The target is an HTH araC/xylS-type domain-containing protein from Actinomycetes.

Target sequence: MLEIQARVRRLARATVGDPVHRYAGDDPALHQAVSMARHIARHFREPITVADVAAAANVHPTYAMTQFRKVVRTTIGDYVKLHRLAEARRLLVTTDLPASQVAAAAGFGSISRFYRVFTDACGTTPARFRHGRAL

Starting minibinder: MEELIRELPPSLQRLARALLRTSNPKRAKQLGIALMREHVRLMKSGAGDPEIETIVLSVIREAEDVVARRS

Structure prediction before any mutation:
């Protein structure tokens, strides 16, 4: 597992720095969505604006919102939330951090929002989610 | 690349392999979009993680290189 994680981290760094070649006349929508998704994956633990995401793909924020939704079939905001939830689930399973520290580490701005979002998406509380893994 | 693909859930593995086998740019784009959409579906169901996304995005980039070499 550690070797695969190290390879994944190296791959992520390489894809960040490498230019993308395009055919003349290519529709760039997939490449732009990939650039936006990559930016979200690297920065979801911090505050993210639509403007930051759009800049990562070199597009205007209005276009970013429309094209991300069209290609990926979810909003930029929802995609950020999905990453924060995935990180919270991982921390609950792999650490003994209290829920407040899980919320902060995953990028949630408040513990009350974390509980609401987590319960709505996962159908259970953070404590029960962790306890279910321990049985 | 195959080692990384094995880490993916089965539905993503099938799409990733199909994407890397095609030399058709239009089909590669369609499969790349399908791969992104399936990844999002899995994230919404609670099955996604950041390492899966990194692999998905790397497969899309590799597929562009494969199509370019075969053009």
């Amino acid at each position: 597992m550690l070797e695969i994680q190290a390879r994944v981290r190296r791959l992520a760094r390489a894809t960040v720095g490498d230019p993308v070649h395009r055919y003349a006349g290519d529709d760039p929508a997939l490449h732009q969505a990939v650039s936006m998704a990559r930016h979200i994956a690297r920065h979801f633990r911090e505050p993210i604006t639509v403007a930051d995401v759009a800049a990562a793909a070199n597009v205007h924020p209005t276009y970013a919102m429309t094209q991300f939704r069209k290609v990926v079939r979810t909003t930029i905001g929802d995609y950020v939330k999905l990453h924060r939830l995935a990180e919270a689930r991982r921390l609950l399973v792999t650490t003994d951090l209290p829920a407040s520290q899980v919320a902060a580490a995953a990028g949630f701005g408040s513990i009350s929002r974390f509980y609401r979002v987590f319960t709505d998406a996962c159908g259970t509380t953070p404590a029960r989610f962790r306890h279910g893994r321990a049985l | 690349m195959e080692e990384l693909i094995r880490e993916l859930p089965p539905s993503l593995q099938r799409l990733a392999r199909a994407l890397l086998r095609t030399s058709n740019p239009k089909r590669a784009k369609q499969l790349g979009i399908a791969l992104m959409r399936e990844h999002v579906r899995l994230m919404k169901s609670g099955a996604g993680d950041p390492e899966i996304e990194t692999i998905v995005l790397s497969v899309i980039r590799e597929a562009e290189d494969v199509v370019a070499r075969r053009s």

All structures and binding effects described here were predicted by computation, and none was measured.

The first candidate put E53→N into helix 4 of the binder, and the modelled interface stayed about the same. The glutamate had hydrogen-bonded to target Y79 and H83, whereas the shorter asparagine reached only H83. The pose shifted, and new packing by binder M36 and P50 may have offset the loss. The starting design remained the current lead.

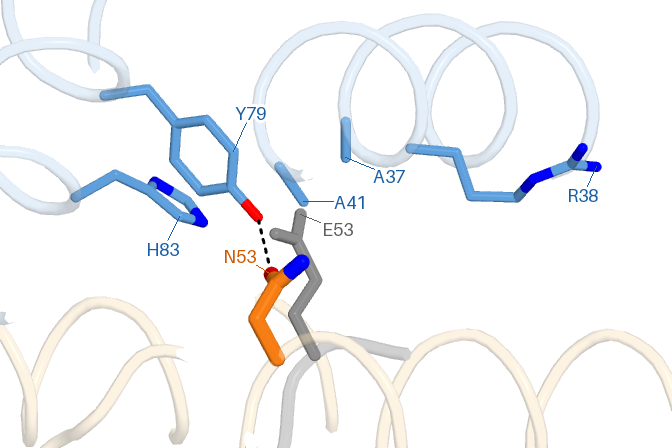
E53→N beside target Y79 and H83, with the old side chain gray, the new one orange and target residues blue. Only one of the repeated predictions is pictured each time, with dashes for its possible hydrogen bonds; the text counts only contacts that most of the models share.

With R37→W + V40→L in helix 3, the modelled interface deteriorated sharply. Binder R37 had hydrogen-bonded to the backbone of target K70 and V71, while V40 rested against target V72, T74 and Y79. The mutant could not be placed reliably. Lost hydrogen bonds or added bulk could explain this, but neither mutation was tested alone.

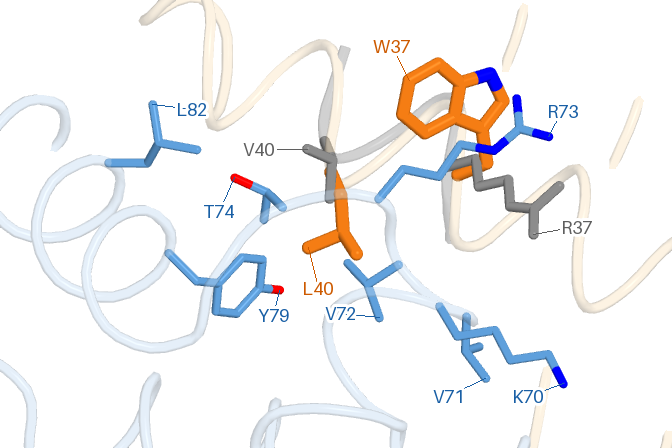
R37→W + V40→L laid onto the earlier pose, near target K70, V71, V72, T74 and Y79.

R37→K made the modelled interface deteriorate. Lysine kept the positive charge and stayed against target R73, itself positive, but lost the backbone hydrogen bonds and the packing on target V72. Arginine's value here probably lay in its hydrogen-bonding geometry more than its charge.

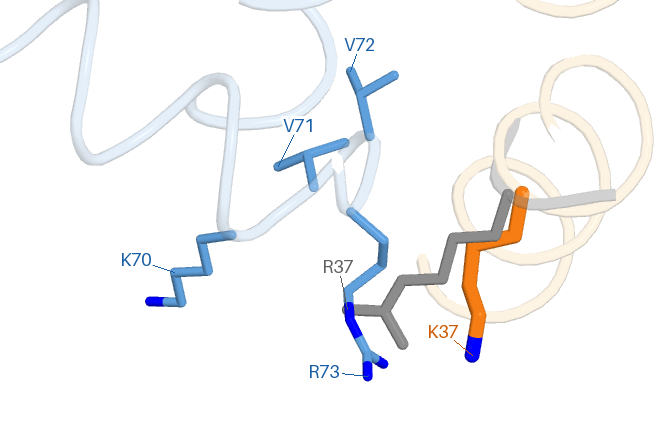
R37→K with target K70, V71, V72 and R73.

R61→N, in helix 4, left the modelled interface essentially unchanged. The arginine had leaned on target T15, and the asparagine only grazed target V34 and R38. Binder M36 meanwhile settled against target A33 and V34, so the T15 contact appeared minor or easily replaced.

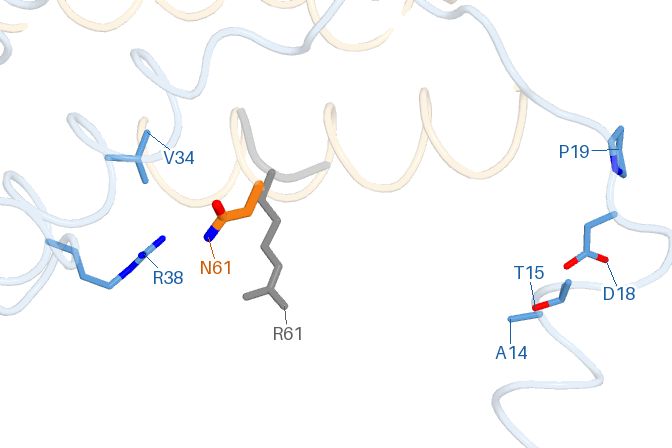
R61→N with target T15, V34 and R38.

The loop mutation D49→I made no real difference to the modelled interface. Neither side chain held a lasting contact with the target, which probably explains why trading a charge for a hydrophobic group mattered so little.

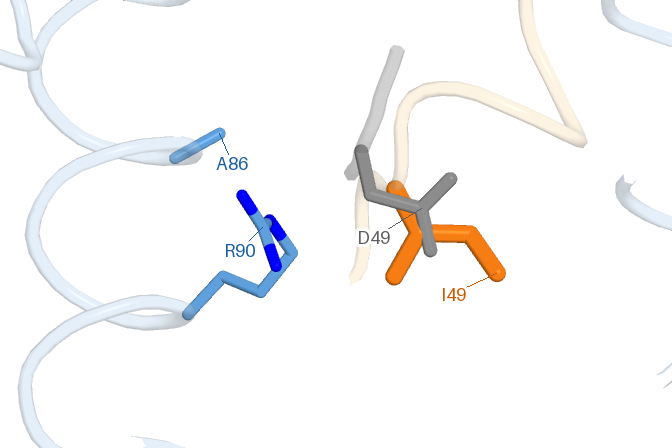
D49→I with target A86 and R90.

For R37→Q + A68→R, the modelled interface held level, although the pose shifted. Glutamine kept the hydrogen bond to the backbone of target V71 and the packing on target V72 and R73, suggesting that a neutral amide could do much of arginine's job. In helix 4, binder A68 had brushed target Y23, and its replacement found no stable partner.

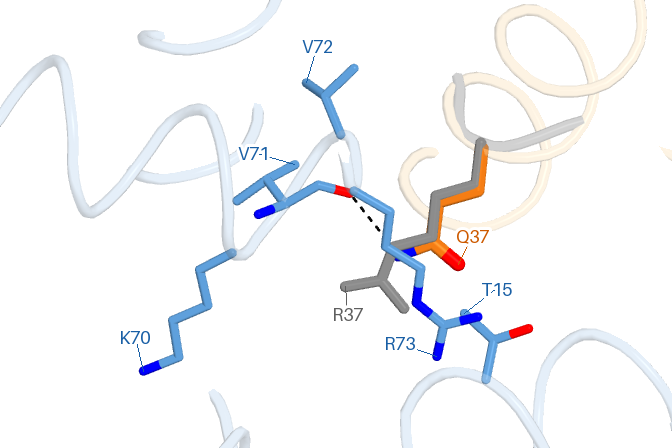
R37→Q near target K70, V71, V72 and R73, with the old binder laid onto the new pose.

After L57→G in helix 4, the modelled interface was about as good as before. The leucine had packed against target V34 and R38, while glycine hardly reached V34. Binder M36 gained packing on target A33 and V34, and binder P50 on target F44, which may have compensated for the missing side chain.

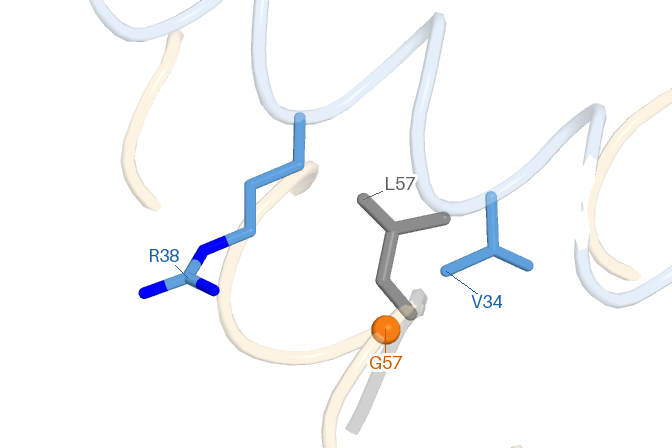
L57→G with target V34 and R38.

R37→Y caused a large deterioration of the modelled interface. No dependable binding pose emerged, so there were no new contacts to inspect. A rigid aromatic ring was probably unable to reproduce arginine's approach to the backbone of target K70 and V71, which would also fit the tryptophan candidate.

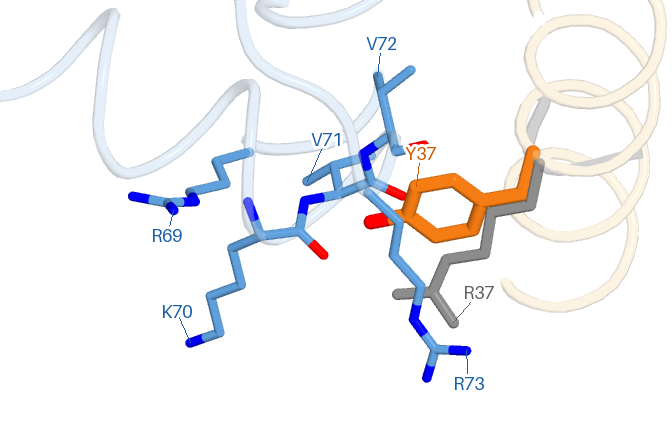
R37→Y laid onto the earlier pose, beside target residues R69 through R73.

Combining M43→L + L57→F produced no appreciable change in the modelled interface. In helix 3, leucine kept methionine's contact with target L82 but lost target H83. The larger phenylalanine added target A37 to the existing V34 and R38 contacts. Both mutations may have been neutral, or a loss and a gain may have cancelled.

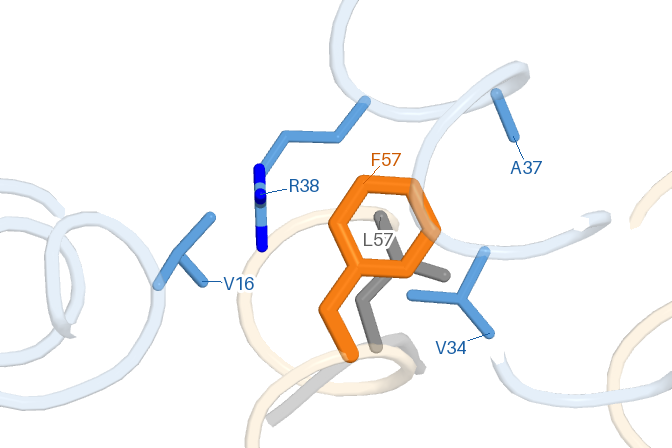
L57→F with target V34, A37 and R38.

The candidate E51→D + S58→R, both in helix 4, left the modelled interface on a par with the current lead despite a shifted pose. Binder E51 had only skimmed target Q5, and the aspartate made no persistent contact. Position 58 engaged the target neither before nor after, so little seemed to be at stake.

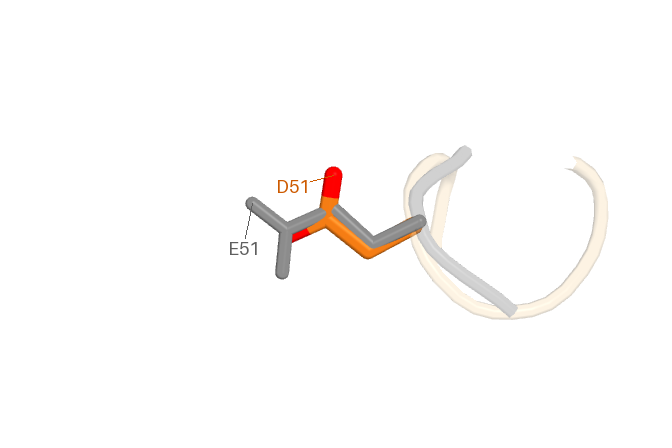
E51→D with the old binder laid onto the new pose and no target residue close enough to draw.

With V40→I + L57→R, the modelled interface neither improved nor deteriorated noticeably. Isoleucine covered the same target residues as valine: V72, T74 and Y79. Arginine preserved the packing on target V34 and R38, presumably through its aliphatic stem, but brought positive charge near target R38 and R42. Binder E53 also lost its hydrogen bonds to target Y79 and H83, with no evident net cost.

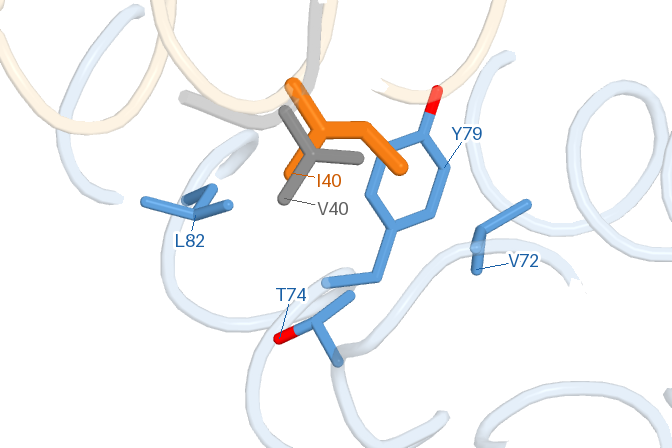
V40→I with target V72, T74 and Y79.

M43→G + L57→M made the modelled interface deteriorate severely. Glycine gave up the packing on target L82 and H83, and in a shifted pose the new M57 lay against target A41 and H83. The salt bridge from binder K29 to target D27 also disappeared. Since position 57 had tolerated very different residues, M43→G was the likelier cause, though this pair could not establish it.

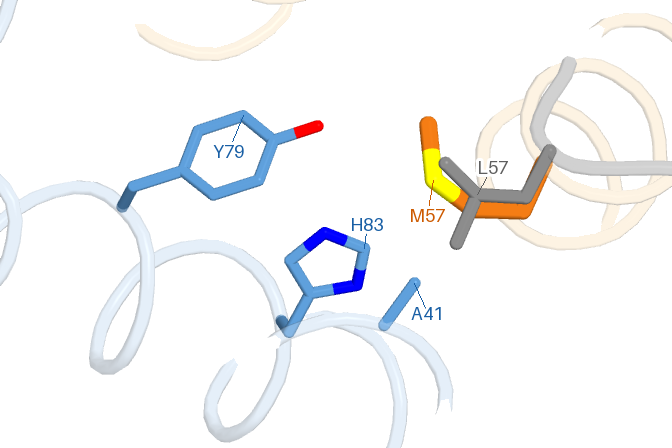
L57→M near target A41, Y79 and H83, with the old binder laid onto the new pose.

When M43→S was tried alone, the modelled interface deteriorated greatly. The small polar serine scarcely reached target L82 and lost H83, and the binder adopted a different pose. Alongside the leucine and glycine candidates, this suggested that a sizeable hydrophobic side chain at position 43 anchored helix 3.

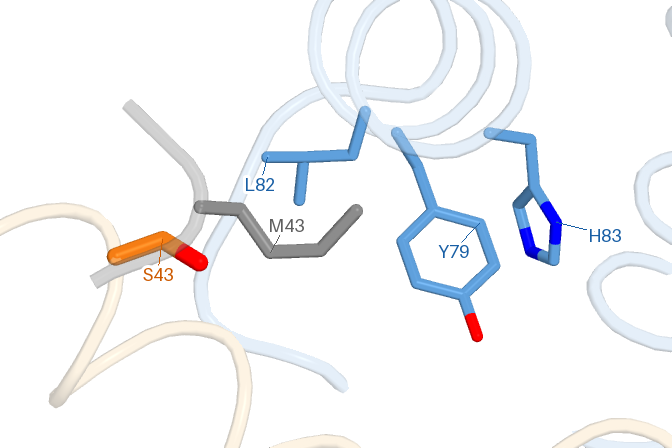
M43→S with target Y79, L82 and H83.

M36→E + V67→P brought a steep deterioration in the modelled interface, leaving no trustworthy pose. Binder M36, in helix 3, had sat loosely among target L30, A33, A37 and V72, while binder V67 lightly touched target Y23. A carboxylate would suit that nonpolar patch poorly, and proline could disturb the end of helix 4, so either might have been responsible.

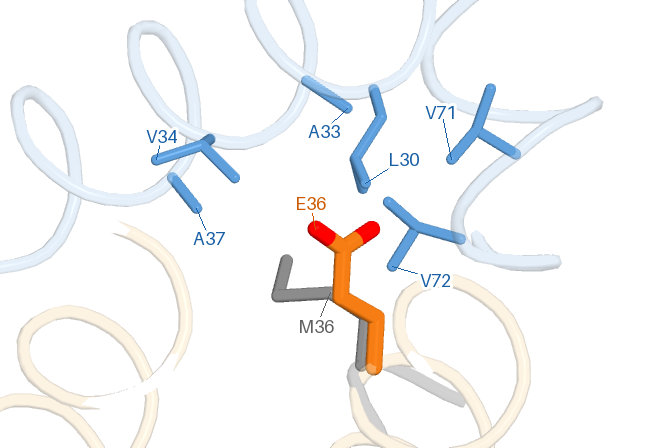
M36→E laid onto the earlier pose, among target L30, A33, V34, A37 and V72.

With L4→M + P50→T, the modelled interface improved. In helix 4, proline had made no sustained contact, whereas threonine packed against target A41 and H83 and hydrogen-bonded to H83. In helix 1, methionine lost the leucine's faint contacts with target I4, V8 and L11. Threonine, offering both a methyl and a hydroxyl, was therefore the more plausible contributor, although it was not isolated. Both mutations were carried forward in the current lead.

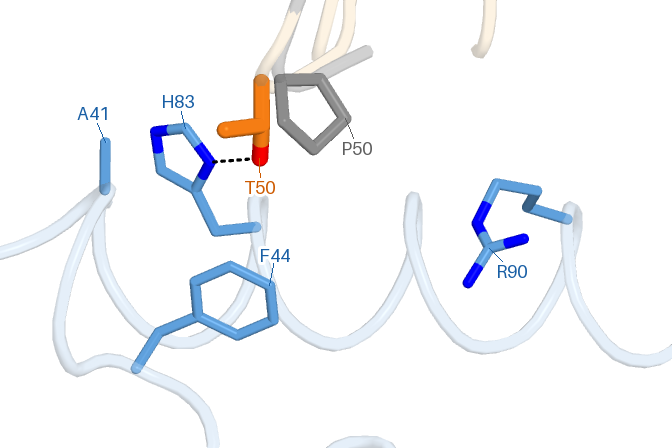
P50→T with target A41, F44 and H83.

Adding E53→G improved the modelled interface further, and this candidate became the current lead. The glutamate had packed against target A37, Y79 and H83 and hydrogen-bonded to Y79 and H83. Glycine kept none of this, and binder E64 also lost contact with target H31, so the contacts did not explain the gain. Removing the side chain may have relieved crowding or the cost of burying a charge.

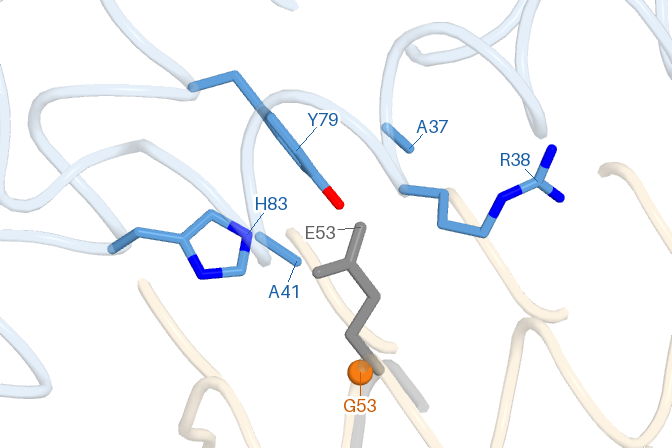
E53→G with target A37, Y79 and H83.

On that background, G53→N caused the modelled interface to deteriorate. Asparagine hydrogen-bonded to target Y79 and lay against H83, but binder T50 lost its packing on target A41, F44 and H83. A side chain at position 53 seemingly competed for room with the threonine one helical turn away. Glycine was retained.

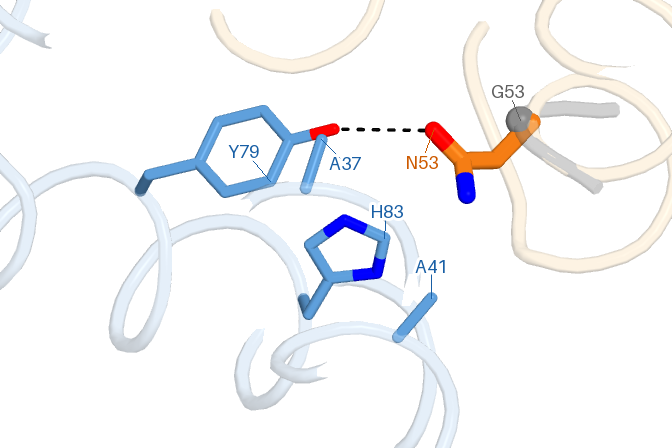
G53→N with target A41, Y79 and H83.

I33→T + V40→L, both in helix 3, left the modelled interface much as it was, and neither was kept. Isoleucine had packed against target V71, while threonine made only glancing contact with target L30 and V71. Leucine kept target T74 and exchanged Y79 for V72. Its tolerance here pointed toward tryptophan as the main problem in R37→W + V40→L, although the backgrounds differed.

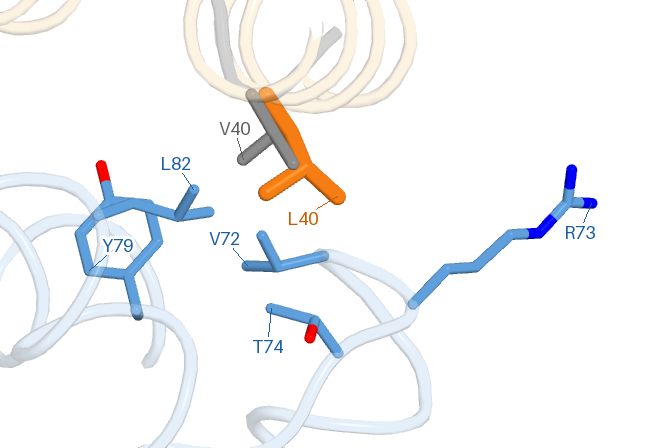
V40→L with target V72, T74 and Y79.

The best design overall carried L4→M + P50→T + E53→G. Its modelled interface was greatly improved over the start and was predicted with confidence.

Final sequence: MEEMIRELPPSLQRLARALLRTSNPKRAKQLGIALMREHVRLMKSGAGDTEIGTIVLSVIREAEDVVARRS

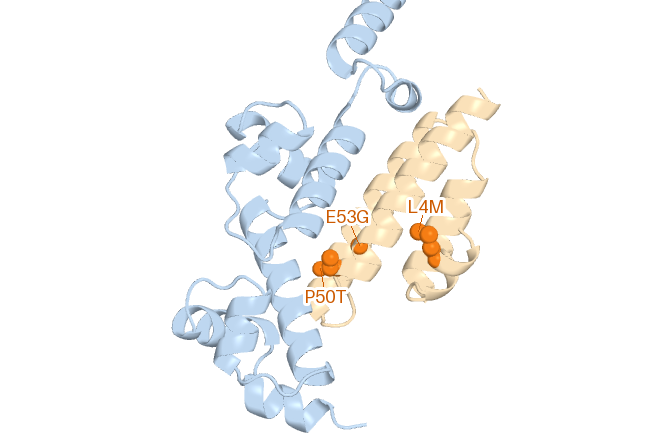
The final complex, with the target pale blue, the binder pale orange and L4→M, P50→T and E53→G marked by orange spheres.

For this target, the predictions favor an interface carried by binder helices 3 and 4. Position 37 calls for a long hydrogen-bond donor that reaches the target backbone around V71: arginine served, as did glutamine in a paired candidate. Position 43 calls for a substantial hydrophobic side chain, such as methionine or leucine, against target L82. Around these, the models support an aliphatic residue at 40 beside target T74, nonpolar M36 against target A33, V34 and V72, and K29 paired with target D27, although K29 was never varied.

On helix 4, the predictions favor threonine at 50 against target A41, F44 and H83, together with glycine at 53. Positions 57 and 61 appear permissive, and mutations at 49, 51 and 58 offered no predicted gain. The choices to avoid are lysine or aromatics at 37, very small residues at 43, glutamate or asparagine at 53 once T50 is present, and the combination of glutamate at 36 with proline at 67.